# Reading an antibody interface on anterior gradient protein 2-B

The binder covers a mixed surface of Xenopus laevis anterior gradient protein 2-B: a helical face, hydrophobic strand residues, and several loops, including the C-terminal tail. The binder is an antibody Fv. Every structure and outcome described here comes from computer prediction, and none has been measured.

Target: KEIPAKVSKPQTLSRGWGDNLEWVQTYEEGLYKAKAENKPLMLINHRNDCPHSLALKKAFAEHQGIQKLAEEFILLNVVYDPTDKNLQLDGQYVPKIIFVDPSLVVRADLPGKYSNHQYTYEPADIDHLFENMKKALVLLKTEL

Starting design: VH: EVTLKESGPALVKPTQTLTLTCTFSGFSLDGILIGAGWIRQPPGKALEWLANIIQEDFKSYNPSLKNRLTISKDTSKNQVVLTMTNMDPVDTATYYCARINLNYLDVWGQGTMVTVSS VL: DIQMTQSPSSLSASVGDRVTITCLASEDIRNNLAWYQQKPGKAPKLLIYAADNLLSGVPSRFSGSGSGTDYTLTISSLQPEDFATYYCQQNSSSYWTFGGGTKVEIK

Computed backbone of the complex, before any changes:
């Protein structure tokens, strides 16, 4: 007889991006914590059936510098459903890594290396991602 | 198709409270990196940003108007509501709602005229 | 607050001319700048985001450039349908600011 766990256990919130890091469950939770703790939010949008997403995930999880630096971020990863009708400005592509400042400003000044896919990274770009993470930790000036 | 529609048009008297509703279709207001904003434009004048709302309770207001503005959203109705108190003839303008996508106003409503006169 | 100074306030040009509109921010906005086009009687339309990224469907004659505090919208060969008012807008902070607008008139 089929058991309830046939659907499989829920994935850990890390979803392979780093099991030793703390990951939030929702974007709203992420924004709340980012503002409350004055930390930037790193949002990773990916899919399990995307070779590019899987390759970046491996590079990200295996990079010790990134894993250590990620401890200074509020971390969210989202498995994206392309049938979701919400369109993103520069297209619905994965993988996508976006930084949100605790002032709630999206860091559009911290893109990847590809003009048509502004927030994507290839595994070879992992050091560029590391540098962008460092830049994201230099927080924007808040308005009082 | 993504569309936004402001309620109105409106004729209000000085000191009254304006309430505008923006109804969104073709996308969900609870999407990641999706929000809504209100912008106004007095006849013949420049655009003036009023307020933003992203993800539930994350709001920002034009500092010169913040004591008069309230923005809220009802995700179940895919609506955003702007309330502006103590209206004055200088507030006569076209009021726009717009979608915030990755921090940019990428789709705008057609606007609604609000006239404030005695 | 970040002030956005847009110049010129208006200009007239002929079809085919190269048109340049500038936007000066009171502080470094780190390319957090958008350009909008507004035709008479219509809502604004987003043309360019993040200073130099052209929104899909916008004609390639439009381009954005600049960094720091100085930003430019260029129309490489003005067309009759480009008669409009153009606005820059910073989104570098939680309080957003539009420039005063540039009205482009076709001779």
């Amino acid at each position: 007889k089929e058991i309830p766990a046939k659907v499989s256990k829920p994935q850990t919130l890390s979803r392979g991006w780093g099991d030793n890091l703390e990951w939030v469950q929702t974007y709203e939770e992420g924004l709340y914590k980012a503002k409350a703790e004055n930390k930037p939010l790193m949002l990773i949008n990916h899919r399990n059936d995307c070779p590019h997403s899987l390759a970046l995930k491996k590079a990200f999880a295996e990079h010790q510098g990134i894993q250590k630096l990620a401890e200074e971020f509020i971390l969210l990863n989202v498995v994206y459903d392309p049938t979701d009708k919400n369109l993103q400005l520069d297209g619905q592509y994965v993988p996508k890594i976006i930084f949100v400042d605790p002032s709630l400003v999206v860091r559009a000044d911290l893109p990847g290396k590809y003009s048509n896919h502004q927030y994507t990274y290839e595994p070879a770009d992992i050091d560029h991602l590391f540098e962008n993470m460092k830049k994201a930790l230099v927080l924007l000036k808040t308005e009082l | 198709e993504v569309t936004l529609k402001e309620s109105g048009p409106a004729l209000v008297k000085p000191t009254q409270t304006l309430t505008l509703t923006c109804t969104f279709s073709g996308f969900s207001l609870d999407g990641i990196l999706i929000g809504a904003g209100w912008i106004r434009q007095p006849p013949g004048k420049a655009l003036e940003w009023l307020a933003n709302i992203i993800q539930e309770d994350f709001k920002s207001y034009n500092p010169s108007l913040k004591n008069r503005l309230t923005i809220s959203k009802d995700t179940s109705k895919n609506q955003v509501v702007l309330t502006m108190t103590n209206m004055d003839p200088v507030d006569t303008a076209t009021y726009y709602c717009a979608r915030i996508n990755l921090n940019y106003l990428d789709v705008w409503g057609q606007g609604t005229m609000v006239t404030v006169s005695s | 607050d970040i002030q956005m100074t847009q110049s010129p306030s208006s200009l007239s040009a002929s079809v085919g001319d190269r048109v340049t509109i500038t936007c000066l921010a009171s502080e470094d906005i780190r390319n957090n700048l958008a350009w909008y086009q507004q035709k008479p009687g219509k809502a604004p339309k987003l043309l360019i985001y993040a200073a130099d990224n052209l929104l899909s469907g916008v004609p390639s004659r439009f381009s954005g450039s600049g960094s720091g505090t100085d930003y430019t919208l260029t129309i490489s060969s003005l067309q009759p349908e480009d008669f409009a008012t153009y606005y820059c807008q910073q989104n570098s902070s939680s309080y957003w600011t539009f420039g005063g607008g540039t009205k482009v008139e076709i001779k």

Numbering runs sequentially along each chain and follows no antibody scheme. Binder residues carry VH or VL, and all others belong to the target. Each trial modifies the running best, initially the starting design, and only improvements are carried forward.

## The helical face and neighboring loops

True or false: VH G31A + VH E56S would favor binding. False; the pair is predicted to disfavor it. VH A31, in CDR-H1, rests against N86, which the glycine only grazes. VH S56, in CDR-H2, reaches E28, whereas the glutamate has no steady partner. However, VH L33 loses I98 and VL L55 loses L89, and these hydrophobic losses may outweigh the gains.

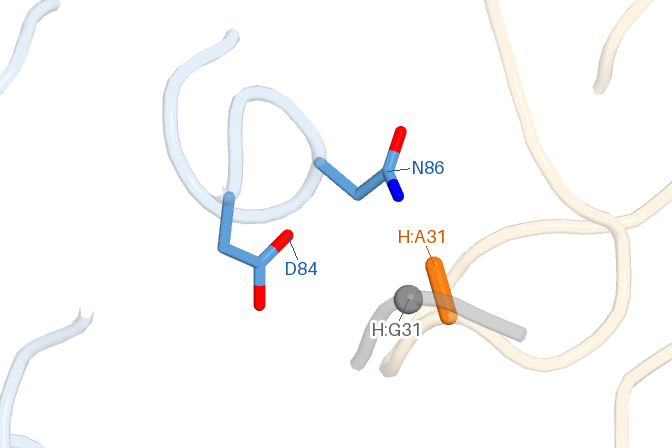
VH G31A is shown near D84 and N86, with the old residue gray, the new one orange and target residues blue. These views use one predicted model apiece and draw its polar contacts as dashes; the text counts only contacts that most of the models share.

Does VH E56D + VH N103S weaken the binder's hold? No, the predicted hold is about the same. Neither acid at VH 56 finds a steady contact. In CDR-H3, VH S103 stays against V106 and adds a hydrogen bond to its backbone, suggesting that a smaller side chain fits here.

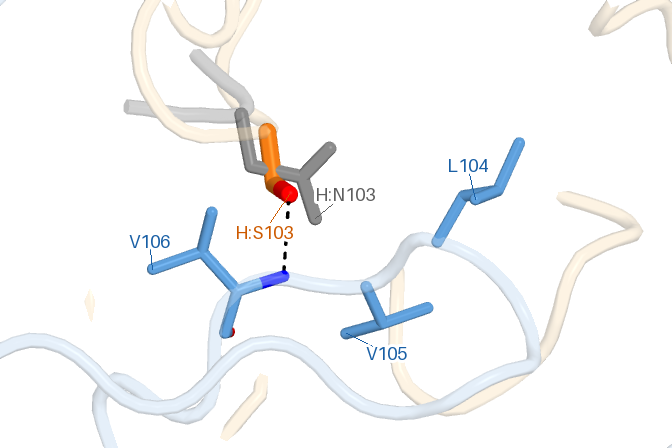
VH N103S is shown with L104, V105 and V106.

Does VH Q55G + VL D52S make a better or a worse binder? Neither; predicted binding stays comparable. VH Q55 only brushes Y27, E28 and L31, and the glycine still brushes E28. VL 52, in CDR-L2, has no steady contact before or after, so there is probably little to lose.

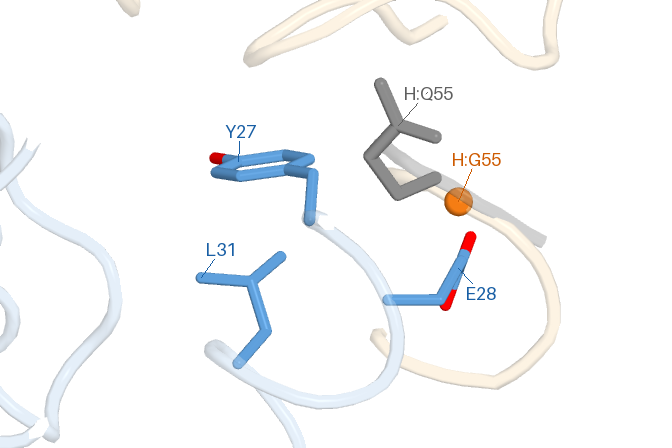
VH Q55G is shown with Y27, E28 and L31.

## The light chain's edge of the interface

In the model, does VL Y95S tighten or loosen the complex? Neither; predicted binding is essentially unchanged. This CDR-L3 position lies against E143 as either tyrosine or serine, so the aromatic ring appears dispensable beside the tail.

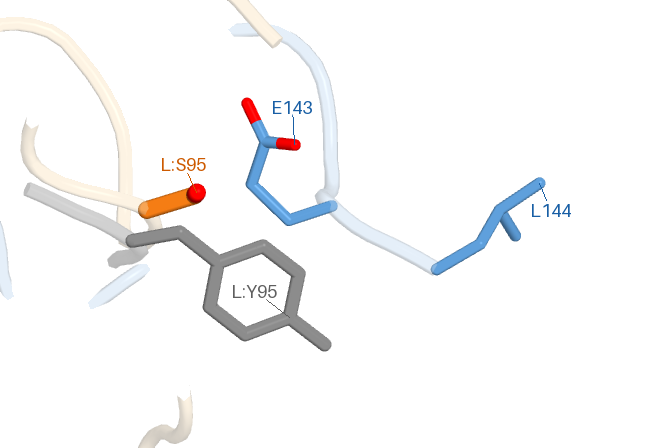
VL Y95S is shown with E143 and L144.

What's the likely effect of VL N53R? A predicted gain in binding, making this the running best. The CDR-L2 asparagine scarcely reaches S115 and Q118. Arginine lies against both and forms hydrogen bonds with Q118 and the S115 backbone. Its length and hydrogen-bond donors probably suit a polar loop that the shorter side chain cannot fully engage.

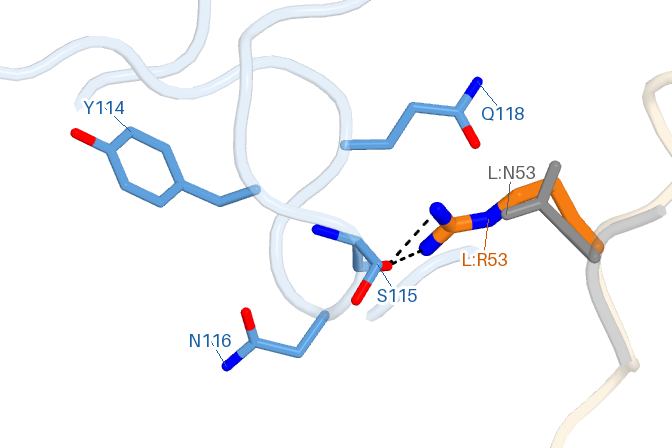
VL N53R is shown with Y114, S115, N116 and Q118.

## The heavy-chain loops and the hydrophobic center

True or false: relative to the running best, VH D30N + VH D57I would favor binding. False; predicted binding worsens. VH 30 has no steady partner in either form, while VH I57 gains contacts with E28 and Y32 that the aspartate lacks. Meanwhile, VH L33 loses L87 and V106. Altered CDR-H1 packing may be the cost, but neither substitution is isolated.

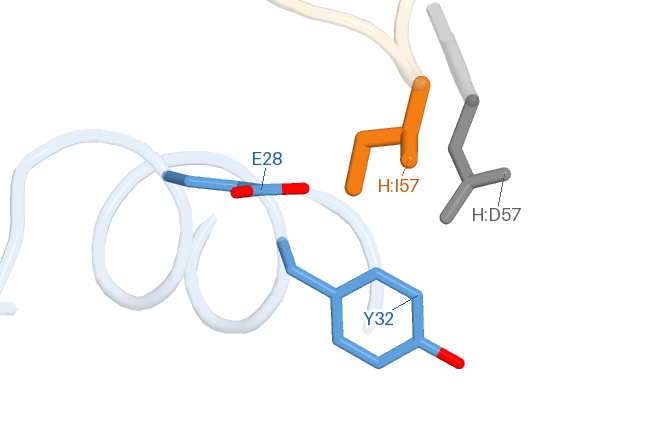
VH D57I is shown with E28 and Y32.

Does VH N103D + VL Y49I reduce the hold on the target? Yes, the predicted hold falls sharply. Beforehand, VH N103 touches V105 and V106 and hydrogen-bonds to the L104 backbone, while framework residue VL Y49 covers L89 and D90. The variant cannot be placed reliably, so its contacts are unknown. A charge beside the valines and the loss of aromatic cover are both plausible causes.

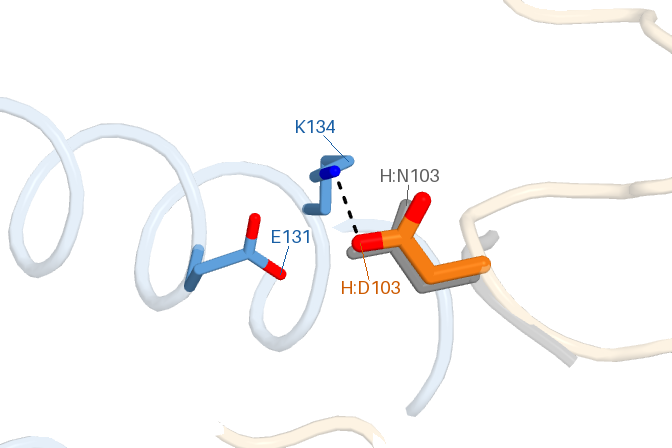
VH N103D is shown near E131 and K134, with the old binder laid onto the new pose.

Is the binder better or worse with VH N103Y + VL L55I? Far worse, by prediction. The pair alters the contact with L104 through V106 and a CDR-L2 contact with L89, and no dependable arrangement emerges. Tyrosine may be too bulky, or isoleucine's branching may fit poorly against L89.

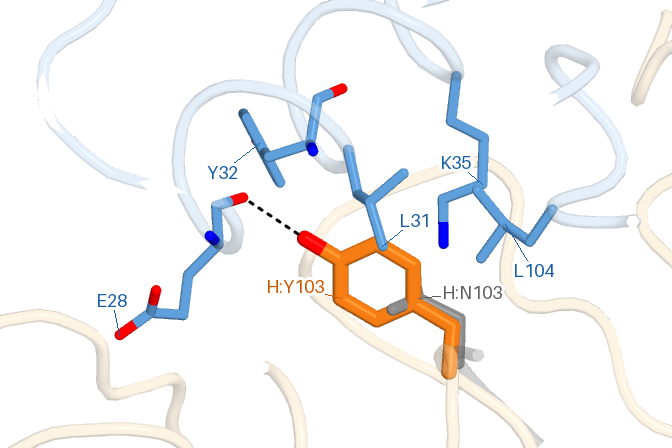
VH N103Y is shown near E28, L31, Y32, K35 and L104, with the old binder laid onto the new pose.

Does VH L33W + VH L102I tighten or loosen the modelled complex? It loosens it greatly. In the running best, VH L33 nestles among Y27, L87, I98 and V106, and VH L102 meets L89. The new binding position is uncertain. Both replacements are hydrophobic, which suggests that size or shape also matters at one or both sites.

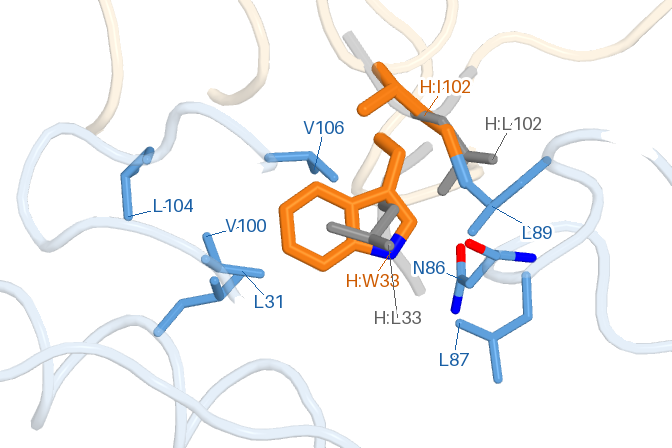
VH L33W + VH L102I is shown with L31, N86, L87, L89, V100, L104 and V106.

What should we expect from VH E56S + VH D57I? A predicted gain, and the pair joins the running best. Neither original acid has a steady contact. Now the VH S56 backbone hydrogen-bonds to E28, and VH I57 grazes E28 and Y32. Removing two negative charges near E28 may ease the loop's approach. Each substitution has appeared in a losing pair, however, so any benefit seems to depend on context.

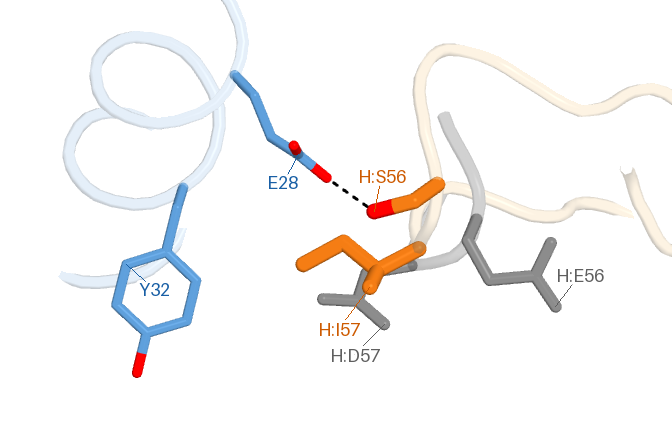
VH E56S + VH D57I is shown with E28 and Y32.

## The light-chain loops and the target's tail

True or false: VL L55Q + VL S94Y would favor binding. False; the model disfavors it. VL L55 sits against L89, whereas glutamine hardly reaches it. In CDR-L3, VL Y94 merely trades faint contacts with S103 and V105 for faint ones with K35, S103 and L104. Poorer hydrophobic cover of L89 is a plausible cause, though the two effects cannot be separated.

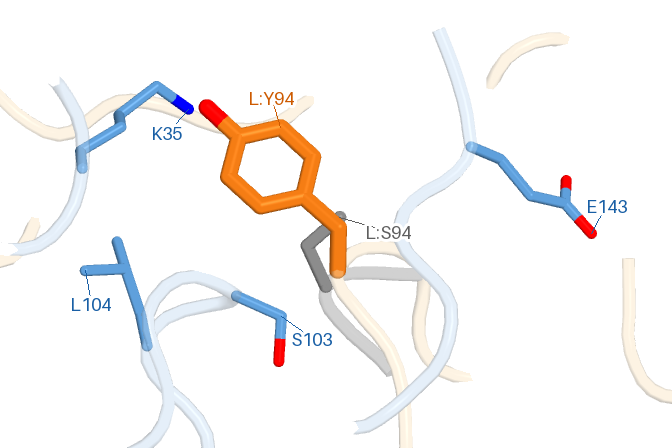
VL S94Y is shown with K35, S103, L104 and E143.

Does VL S93T weaken the hold? No, the predicted hold is about the same. Threonine stays against E143 but loses serine's hydrogen bond to it. VL Y95 gains a bond to the E143 backbone, perhaps in compensation.

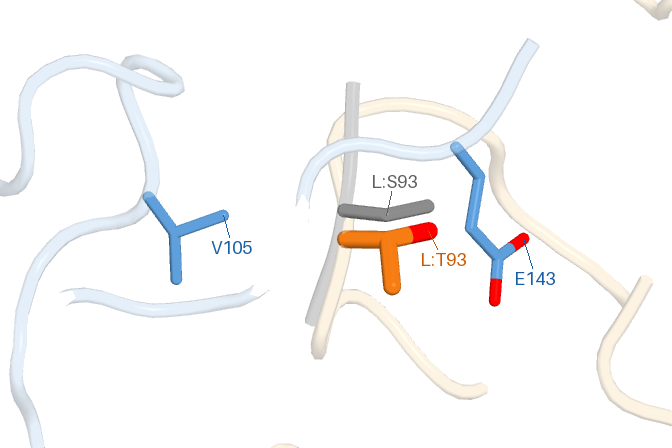
VL S93T is shown with V105 and E143.

## The helix and the loops around N86 and V106

Does VH Q55G + VH N103S give a better or a worse binder? Neither; the prediction is comparable. Glycine reduces glutamine's packing against Y27 and E28 to a light touch, while serine again adds a hydrogen bond to the V106 backbone. CDR-H1 gains backbone bonds to Y27 but loses other contacts, so the changes may cancel.

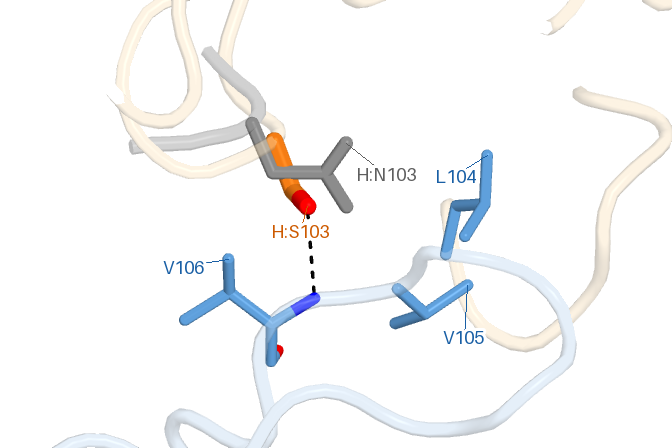
VH N103S is shown beside L104, V105 and V106.

In the model, does VH F58Y tighten or loosen the complex? It loosens the modelled complex greatly. This CDR-H2 phenylalanine sits among L31, Y32, K35 and L104. Tyrosine adds hydrogen bonds to the E28 and Y32 backbones but loses K35. The bonds from VH S56 to E28 and VH S28 to N86 also disappear. Accommodating one hydroxyl in this largely nonpolar site apparently costs more than its bonds return.

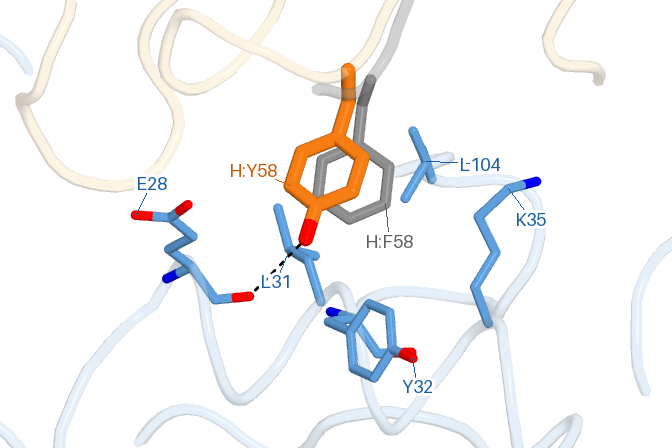
VH F58Y is shown with E28, L31, Y32, K35 and L104.

What's the likely effect of VH G31A + VH N103G? A predicted gain, so both enter the running best. Alanine turns a glancing contact with N86 into packing. VH G103 gives up the contact with V106, while nearby VH N101 gains Q88. Glycine may let CDR-H3 settle more comfortably. Neither substitution earns sole credit, and VH G31A has also appeared in a losing pair.

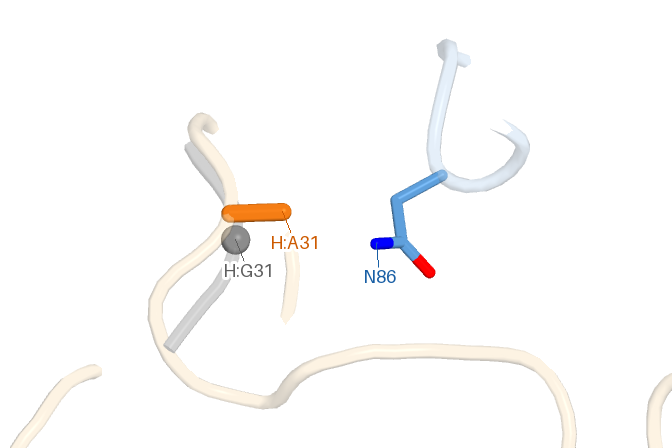
VH G31A is shown with N86.

True or false: VH A31L + VL S93Q would favor binding. False; predicted binding is about the same. VH 31 moves its contact from N86 to L87, and VL 93 moves from T142 to E143. The larger side chains exchange partners with no evident advantage.

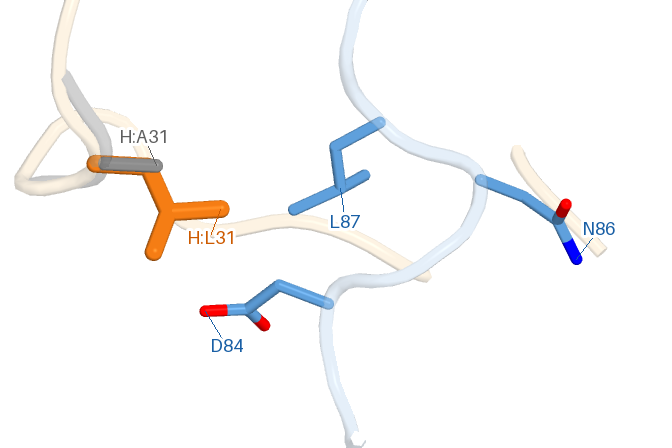
VH A31L is shown with D84, N86 and L87.

## CDR-H3 at the L89 loop

Does VH L102K + VL N32Y reduce the hold? Yes, the predicted hold is far weaker. VH L102 originally lies against L89, D90 and Y119, while VL N32, in CDR-L1, skims V105, V106 and A108. The variant docks differently, with the lysine at L144 and the tyrosine at K135. The original site may not accommodate the charge, the added bulk, or both.

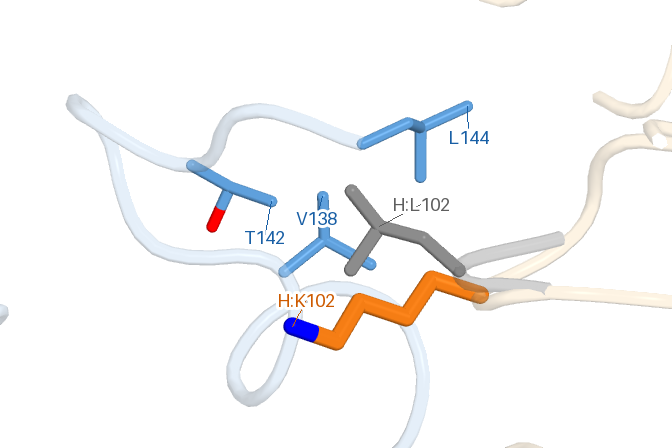
VH L102K is shown near V138, T142 and L144, with the old binder laid onto the new pose.

Does VH L102S + VL R53T make a better or a worse binder? A worse one, by prediction. Serine keeps L89 but loses leucine's contacts with D90 and Y119. Threonine loses arginine's bond and packing at S115 and only grazes Q118. Both side chains seem too short to do their predecessors' work.

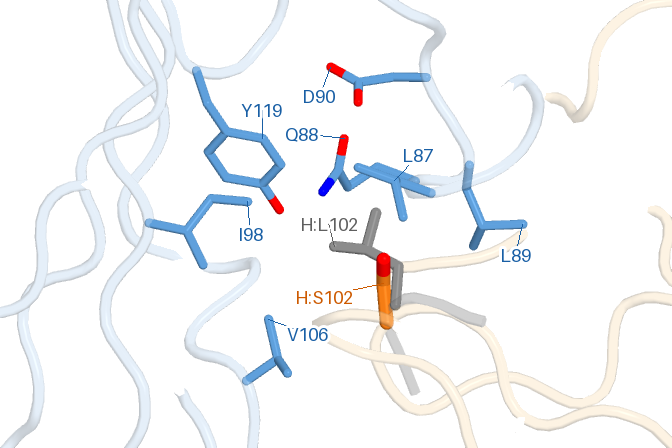
VH L102S is shown with L87, Q88, L89, D90, I98, V106 and Y119.

## The interface as a whole

The overall best carries VH G31A + VH E56S + VH D57I + VH N103G + VL N53R. It is predicted to bind far better than the starting design, and its interface is modelled with confidence.

Final design: VH: EVTLKESGPALVKPTQTLTLTCTFSGFSLDAILIGAGWIRQPPGKALEWLANIIQSIFKSYNPSLKNRLTISKDTSKNQVVLTMTNMDPVDTATYYCARINLGYLDVWGQGTMVTVSS VL: DIQMTQSPSSLSASVGDRVTITCLASEDIRNNLAWYQQKPGKAPKLLIYAADRLLSGVPSRFSGSGSGTDYTLTISSLQPEDFATYYCQQNSSSYWTFGGGTKVEIK

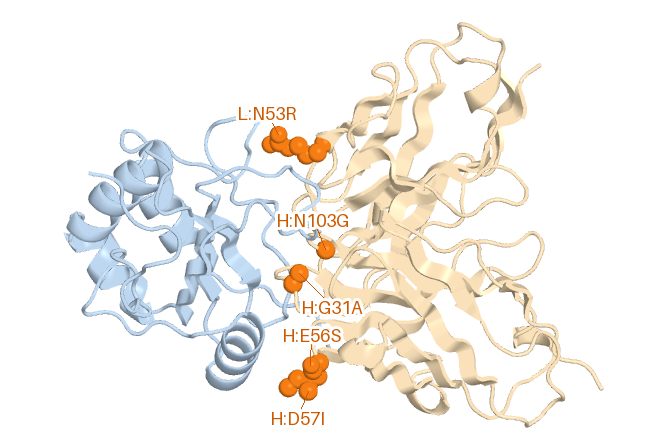
The final complex shows the target in pale blue and the binder in pale orange, with side chains that differ from the start as orange spheres.

The predictions favor keeping a closely fitted hydrophobic center. VH I32 and VH L33 meet Y27, and VH F58 sits between the helix and L104. VH L102, VH Y104, VL L46, VL Y49 and VL L55 surround L89, while VH N101 hydrogen-bonds to its backbone.

Around that center, they favor a long hydrogen-bond donor at VL 53, where arginine is the one substitution shown to help on its own. Paired changes support uncharged residues at VH 56 and VH 57 near E28, and alanine at VH 31 together with glycine at VH 103. The substitutions tried at VL 93 and VL 95, beside the tail, make little difference.

The clearest predicted liability is a hydroxyl on the ring of VH F58. Evidence from pairs also argues against charge or bulk at VH 103, tryptophan at VH 33, and replacing VH L102, VL Y49 or VL L55. On this target, the predictions favor new polar contacts that leave the hydrophobic center well fitted.